The target is a cysteine proteinase inhibitor from a flowering plant, and the sequence used here may be just one domain of it.

Target sequence: MASGGWQPIVAAENDKEVEDIGKFAVEEHNKEANAGLSFVRVVGGRTQVVAGVNYDLTISARDTAGVTGTYEARVWVKAWENFKKLTSFKRLY

The site combines a hydrophobic stretch from Val49 to Val53, the aromatic ring of Trp80, and charged residues including Asp15, Glu17, Lys78 and Glu81. The binder is a nanobody, numbered sequentially along its chain rather than by an antibody scheme.

Starting nanobody: QVQLQESGGGLVQPGGSLRLSCAASGLTSRIFAMGWFRQAPGKEREFVAMIIWSSGETDYADSVKGRFTISRDNGKNTVYLQMDSLKPEDTAVYYCAAFLRRGNFSVPSLKNASWGQGTQVTVSS

Predicted structure:
């Protein structure tokens, strides 16, 4: 199968593995963009089966001024290689 | 719970071939991916090859690309590792691994793994 469809993550806000991926995304964004976002929580997301799993997460994070924003992050994960890569990060609101 | 049984290891000369098999039993409906790792003496266990159950997509460590082929049996929960052009550095215990989906979540879990007991592969002249 060349690509899998996207599937919603049930109860993403309560999933520790999804939370860890969200924290990774904020940390990697901070390094790449020299930003200072503080992770708040995962609001929701979806997954896609590829050579691994693509996560498309909606994340709440606080900027250095204390303003909470909503962000979209994509992370490609291959657990068998202990691999995670942030592939996009953008503010939604 | 998933139980894994490897077979097919042995002693071969450099340039030779072996085919490893791994049969899964138990809660096999939860399998997300199956594949192979290896561990040489004094080294950490390293990834070799993986096949994703839903899509059939494969992934390989760079050191084995072009020489090893992972496949699965249709209608069985069995994976194979065809190892060609074997080199002395391929000598290791080869472990089958199965990565499982979590409970009632539709999200596949990449942290959960079941392991086989391992099968020795020795490549020596």

Every structure here is a model, and every binding outcome is a prediction drawn from those models, not a measurement. At the outset, the binder's Phe32, Phe37, Phe47, Met50, Ile52 and Phe99 surround the target's Trp80, while CDR3 reaches across to Asp15 and Glu17. Each round mutates the best design so far, called the reference, and is compared with it.

Round 1 is Asp59Lys/Val107Asp. In CDR2, Asp59 forms a salt bridge with the target's Lys78 and a hydrogen bond to Trp80, though it also lies near the like-charged Glu81. In CDR3, Val107 rests on the target's Thr47 and Tyr55. The pair ranks lower, with no reliable docking. Putting a positive charge by Lys78 and a carboxylate at a packing position could each be costly.

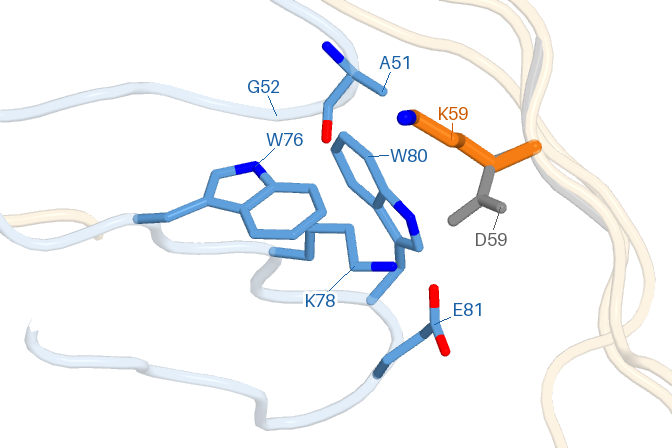
Asp59Lys laid onto the earlier pose near the target's Lys78, Trp80 and Glu81, with the old side chain gray, the new one orange and target residues blue. In every panel, a dashed line is a polar contact in that particular model; a bond that most other predictions lack is treated as absent in the text.

Round 2 changes the same Lys78-bridging aspartate alone, as Asp59Met. The calculation disfavors it and cannot place the binder confidently. In this background, methionine may not make up for the polar bonds it removes.

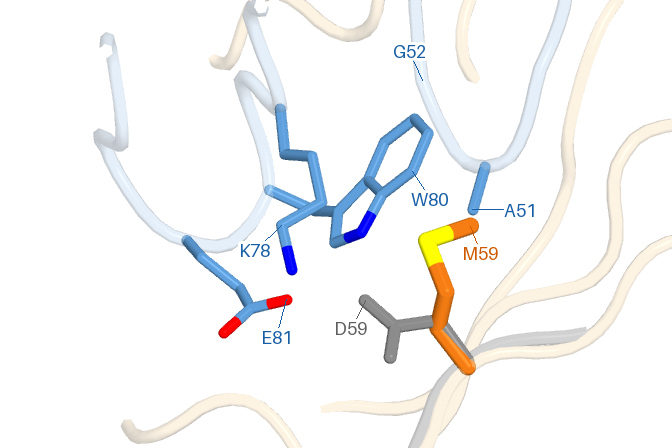
Asp59Met laid onto the earlier pose beside the target's Ala51, Lys78 and Trp80.

Round 3, Phe105Met, replaces a CDR3 ring that only grazes the target's Val10 and Asp15. The ranking hardly moves, so the reference stays. Methionine still brushes Val10 and the binder's Ser106 now meets Gln7, suggesting that the ring itself contributes little.

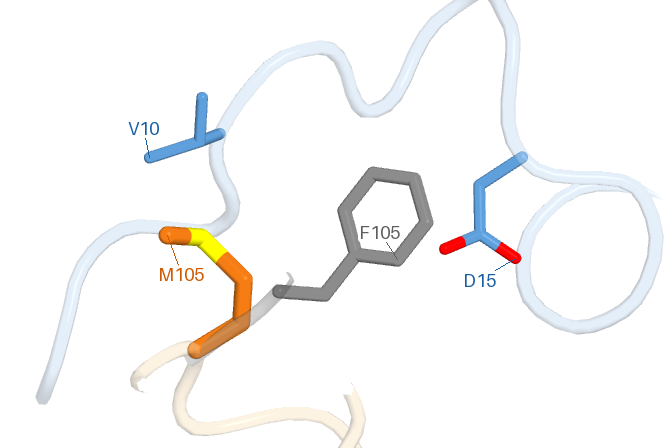
Phe105Met with the target's Val10 and Asp15.

In round 4, Glu57Ile removes a CDR2 hydrogen bond to the backbone of the target's Ala51. This is expected to help, and the variant becomes the reference. Ile57 packs against Val50 and Ala51. A branched hydrocarbon probably suits this greasy loop better than a carboxylate, which is costly to strip of water.

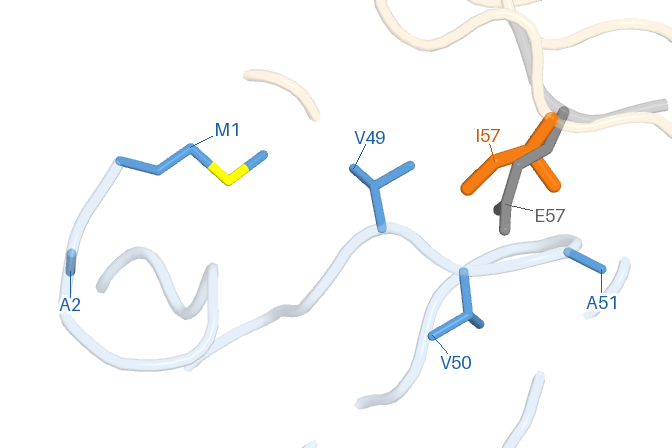
Glu57Ile beside the target's Val49, Val50 and Ala51.

Round 5 is Phe32Ser/Ala33Gly in CDR1. Phe32 lies against the target's Val49, Val53 and Trp80, and Ala33 just reaches Trp80. The result is expected to be a weaker binder, and its placement is uncertain. Losing the ring likely leaves a hydrophobic gap, though glycine could also loosen the loop.

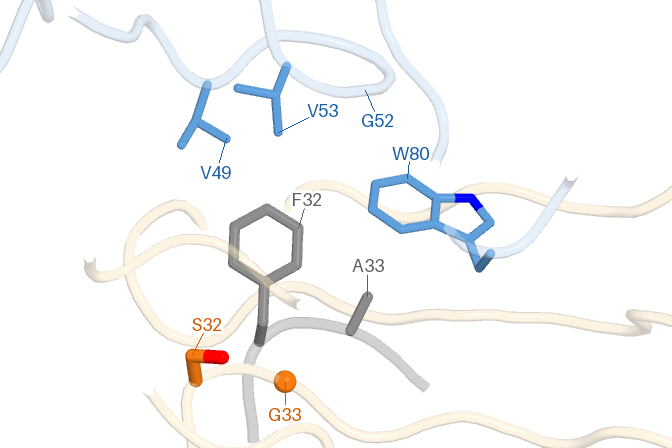
Phe32Ser/Ala33Gly near the target's Val49, Val53 and Trp80.

Round 6 combines Phe105Leu/Leu110Asp in CDR3. In the current reference, Phe105 skims the target's Val10, and Leu110 skims Glu17 and Ala79. The variant ranks far lower, with no dependable pose. Since position 105 has tolerated methionine, the likelier problem is an aspartate near the acidic Glu17, although it is not tested alone.

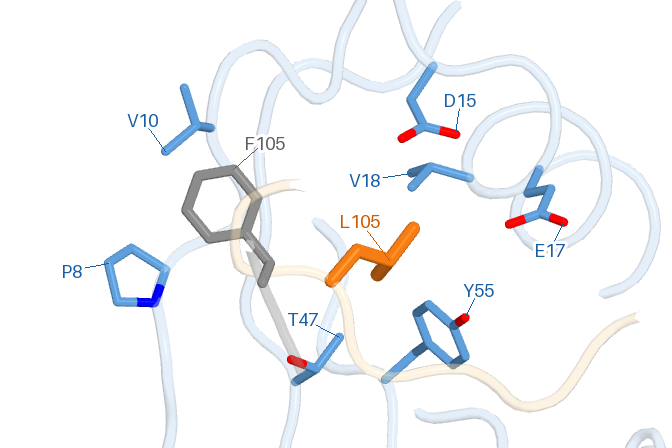
Phe105Leu near the target's Val10, Asp15 and Glu17.

Round 7 tries Asp59Met with Ile57 present, again giving up the bonds to the target's Lys78 and Trp80. It ranks lower and fails to settle into a clear pose. Ile57 apparently does not compensate for that loss.

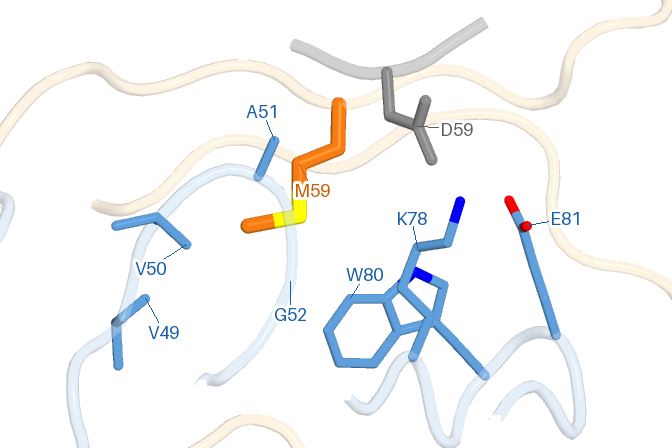
Asp59Met among the target's Ala51, Lys78, Trp80 and Glu81.

Round 8 brings Phe99Tyr/Gly103Pro to CDR3. Phe99 sits on the target's Ala79 and Trp80, while Gly103 has no lasting contact. The calculation favors the pair, and both are carried forward. Tyr99 keeps the same partners and Pro103 stays off the target, while the binder's Ile52 loses Val49 and Arg102 loses Glu17. The contacts do not explain the gain. Proline may stiffen the loop, or the hydroxyl may help position the ring.

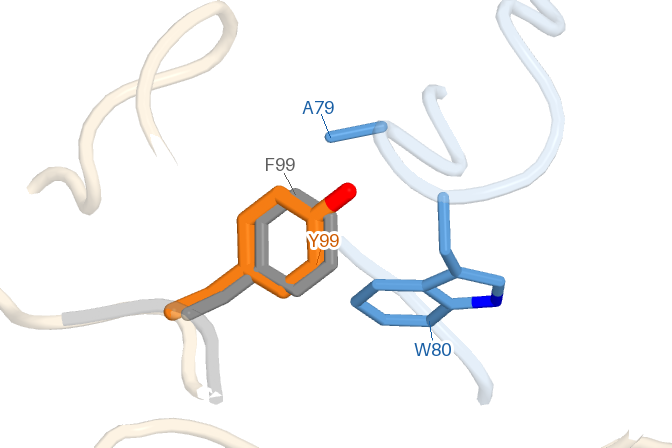
Phe99Tyr against the target's Ala79 and Trp80.

Round 9, Asn104Ser/Ser109His, alters two lightly engaged CDR3 residues, Asn104 by the target's Val10 and Ser109 by Glu17 and Ala79. This is expected to hurt a great deal. No trustworthy complex emerges; histidine may be too bulky there, or the loop may depend on Asn104.

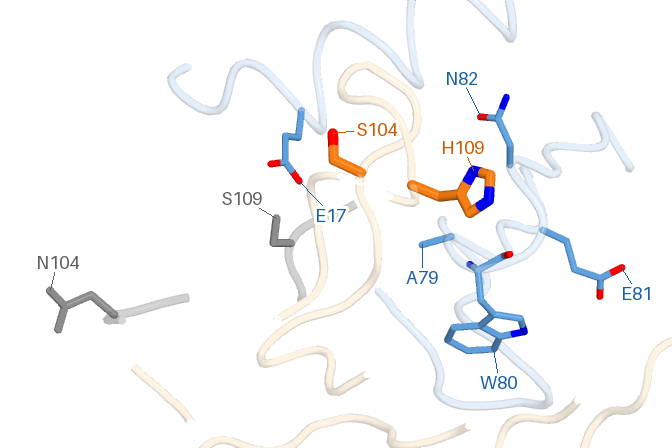
Asn104Ser/Ser109His laid onto the earlier pose near the target's Glu17, Ala79 and Trp80.

Round 10 is Ile57Arg/Asp59Val. Ile57 covers the target's Val50 and Ala51, and Asp59 still bonds to Lys78 and Trp80. The pair is strongly disfavored. Arg57 retains only Ala51, and Val59 makes glancing contact with Ala51, Trp80 and Glu81. In CDR3, Tyr99 loses Ala79, and Leu110 shifts from Glu17 and Ile21 to Val77 and Ala79. Plausibly, CDR2 has surrendered both packing and polar bonds for little return.

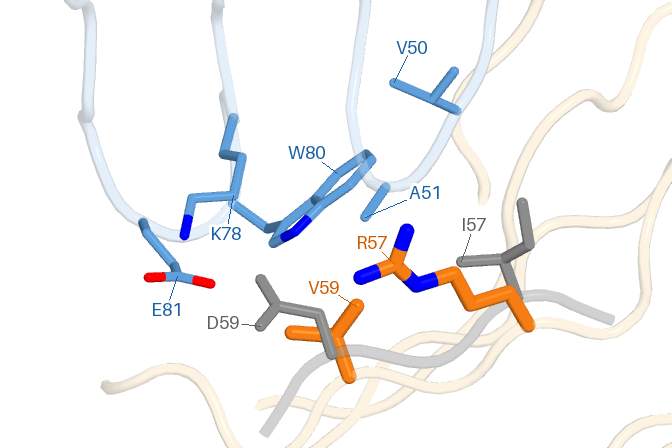
Ile57Arg/Asp59Val with the target's Val50, Ala51, Lys78 and Trp80.

In round 11, Tyr99Phe/Pro108Val changes the ring on the target's Ala79 and Trp80, plus a CDR3 proline at the fringe of Glu17 and Val53. A much weaker binder is predicted. Val108 packs against Val53 and Arg102 regains its Glu17 salt bridge, but Phe99 keeps only Trp80, Ala33 leaves Trp80, and Leu110 loses its packing and backbone hydrogen bond with Glu17. Removing the proline may reshape the loop, though either mutation could contribute.

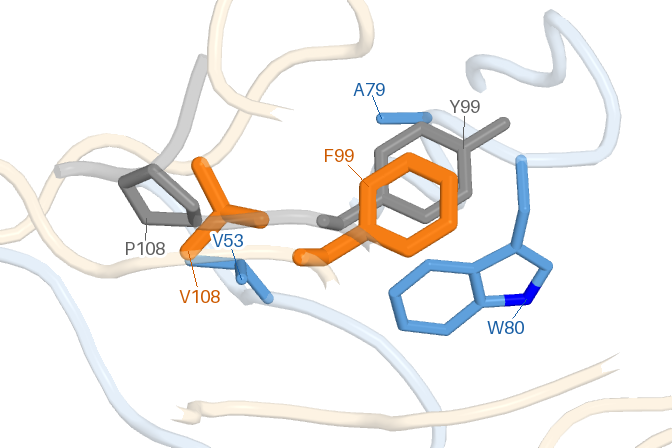
Tyr99Phe/Pro108Val with the target's Val53, Ala79 and Trp80.

Round 12, Ser106Leu, enlarges a CDR3 residue that scarcely reaches the target's Thr47. The ranking is essentially unchanged, and the mutation is not kept. Leucine packs against Gln7, probably too peripheral a contact to matter.

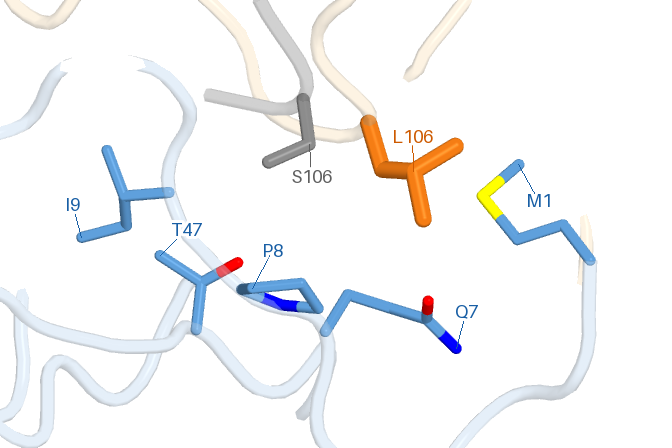
Ser106Leu near the target's Gln7, Ile9 and Thr47.

Round 13 puts a charge at that same spot by Thr47, with Ser106Lys. The calculation is indifferent, and the reference stands. Lysine also leans on the target's Gln7, and the binder's Phe105 settles against Asp15. Accepting both leucine and lysine suggests that position 106 is fairly exposed.

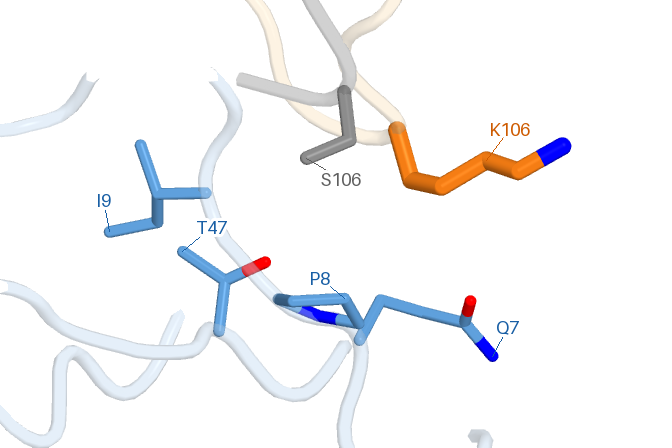
Ser106Lys near the target's Gln7, Ile9 and Thr47.

Round 14 is Tyr99Trp/Arg101Tyr. Tyr99 packs against the target's Ala79 and Trp80, whereas Arg101, also in CDR3, has no consistent partner. The variant ranks much lower. Trp99 holds only Trp80, Tyr101 grazes Val49, and Asp59 loses its hydrogen bond to Trp80, despite new contacts elsewhere such as Ser106 bonding to the Val10 backbone. The larger ring may crowd the pocket, but losing the arginine could matter too.

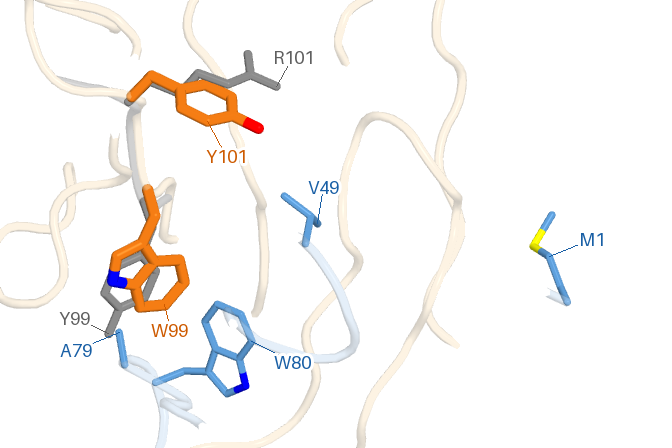
Tyr99Trp/Arg101Tyr with the target's Val49, Ala79 and Trp80.

Round 15, Tyr99Phe/Ser106Pro, takes the hydroxyl off the ring beside the target's Ala79 and Trp80 and replaces the serine near Thr47. It is expected to hurt. Phe99 keeps both partners, Pro106 meets Gln7, and Ile52 gains Val49 and Ala51, so the contacts offer no explanation. The tolerance of position 106 hints that the hydroxyl matters, but proline restricts the backbone as leucine and lysine do not.

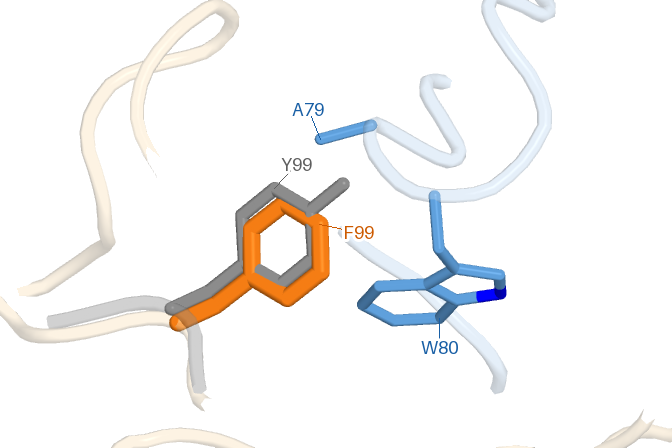
Tyr99Phe beside the target's Ala79 and Trp80.

Round 16 tests Pro108Lys alone, replacing the proline that lightly touches the target's Glu17 and Val53. The calculation disfavors it heavily. Lys108 merely brushes Glu17 without forming a salt bridge, while Tyr99 loses Ala79 and Leu110 loses Ile21. As in round 11, the inference is that this proline holds CDR3 in a shape that lets other residues pack.

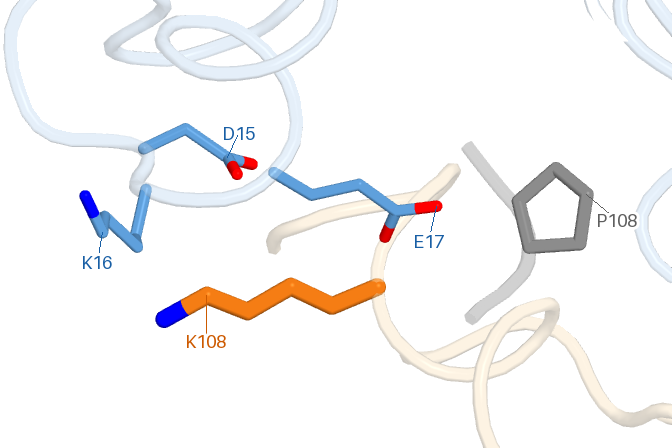
Pro108Lys near the target's Asp15, Lys16 and Glu17, with the old binder laid onto the new pose.

Round 17 pairs Asp59Met/Phe105Met. Asp59 bonds to the target's Lys78 and Trp80 while lying near Glu81, and Phe105 grazes Val10 and Asp15. The variant is expected to be a stronger binder and becomes the reference. Met59 packs against Ala51 and Trp80, Met105 brushes Ile9 and Asp15, and Arg102 recovers its salt bridge with Glu17. Methionine at 59 plausibly extends the hydrophobic wall around Trp80 and removes repulsion from Glu81. Yet it ranks lower alone in rounds 2 and 7, and Phe105Met alone is neutral in round 3. The gain may need both methionines, the Tyr99/Pro103 background, or all of them.

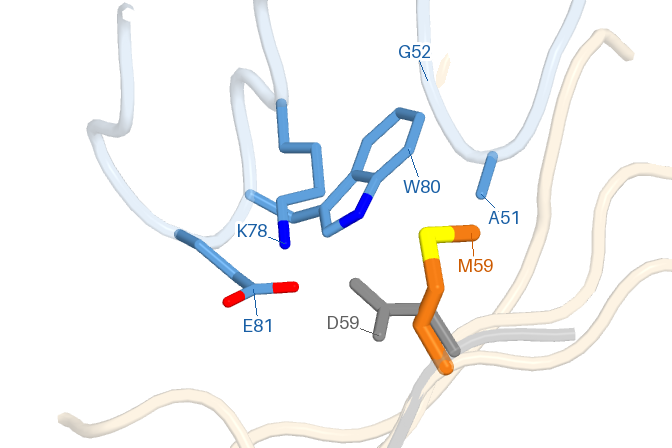
Asp59Met beside the target's Ala51, Lys78, Trp80 and Glu81.

Round 18 is Ile57Tyr/Ser109Glu. Ile57 lies on the target's Val50 and Ala51, and Ser109 now hydrogen-bonds to Glu17. The pair ranks far lower. Tyr57 keeps only Val50, and Glu109 puts a negative charge next to Glu17. CDR3 rearranges, with Val107 trading Val53 for Ile9 and Leu110 trading Glu17 and Ile21 for Ala79. Charge repulsion is a likely cause, possibly compounded by a poorer fit at 57.

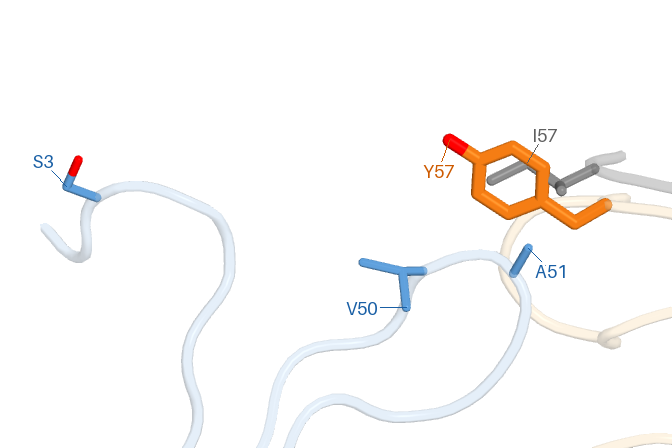
Ile57Tyr near the target's Ser3, Val50 and Ala51.

The best design overall comes from round 17 and carries Glu57Ile/Asp59Met/Phe99Tyr/Gly103Pro/Phe105Met. It ranks far higher than the starting nanobody, although its modeled interface is only moderately confident.

Final nanobody: QVQLQESGGGLVQPGGSLRLSCAASGLTSRIFAMGWFRQAPGKEREFVAMIIWSSGITMYADSVKGRFTISRDNGKNTVYLQMDSLKPEDTAVYYCAAYLRRPNMSVPSLKNASWGQGTQVTVSS

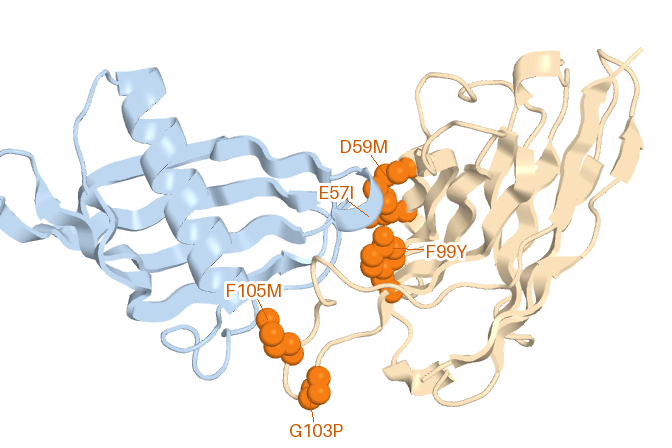
The whole final complex, with the target pale blue, the binder pale orange and the side chains that differ from the start as orange spheres.

For this target, the predictions favor a hydrophobic enclosure around Trp80, built from the binder's Phe32, Ala33, Phe37, Phe47, Met50, Ile52, Met59 and Tyr99. Tyrosine is the preferred ring at 99, though it is only ever changed alongside another position, and methionine at 59 is favored only with the other changes present. The target's Val50 and Ala51 suit an aliphatic side chain such as isoleucine at 57, while Thr47 and Val53 are covered by Val107.

At the target's acidic Asp15 and Glu17, the favored arrangement has Arg102 forming salt bridges, a small hydrogen-bonding Ser109, and Leu110 bonding to Glu17 through its backbone while packing against Ile21 and Tyr55. Pro108 appears to support that arrangement, whereas 105 and 106 allow some variation. The predictions argue against replacing Pro108 and, on the evidence of paired mutations, against shrinking Phe32, putting arginine or tyrosine at 57, enlarging 99 or 109, or placing acids at 107, 109 or 110.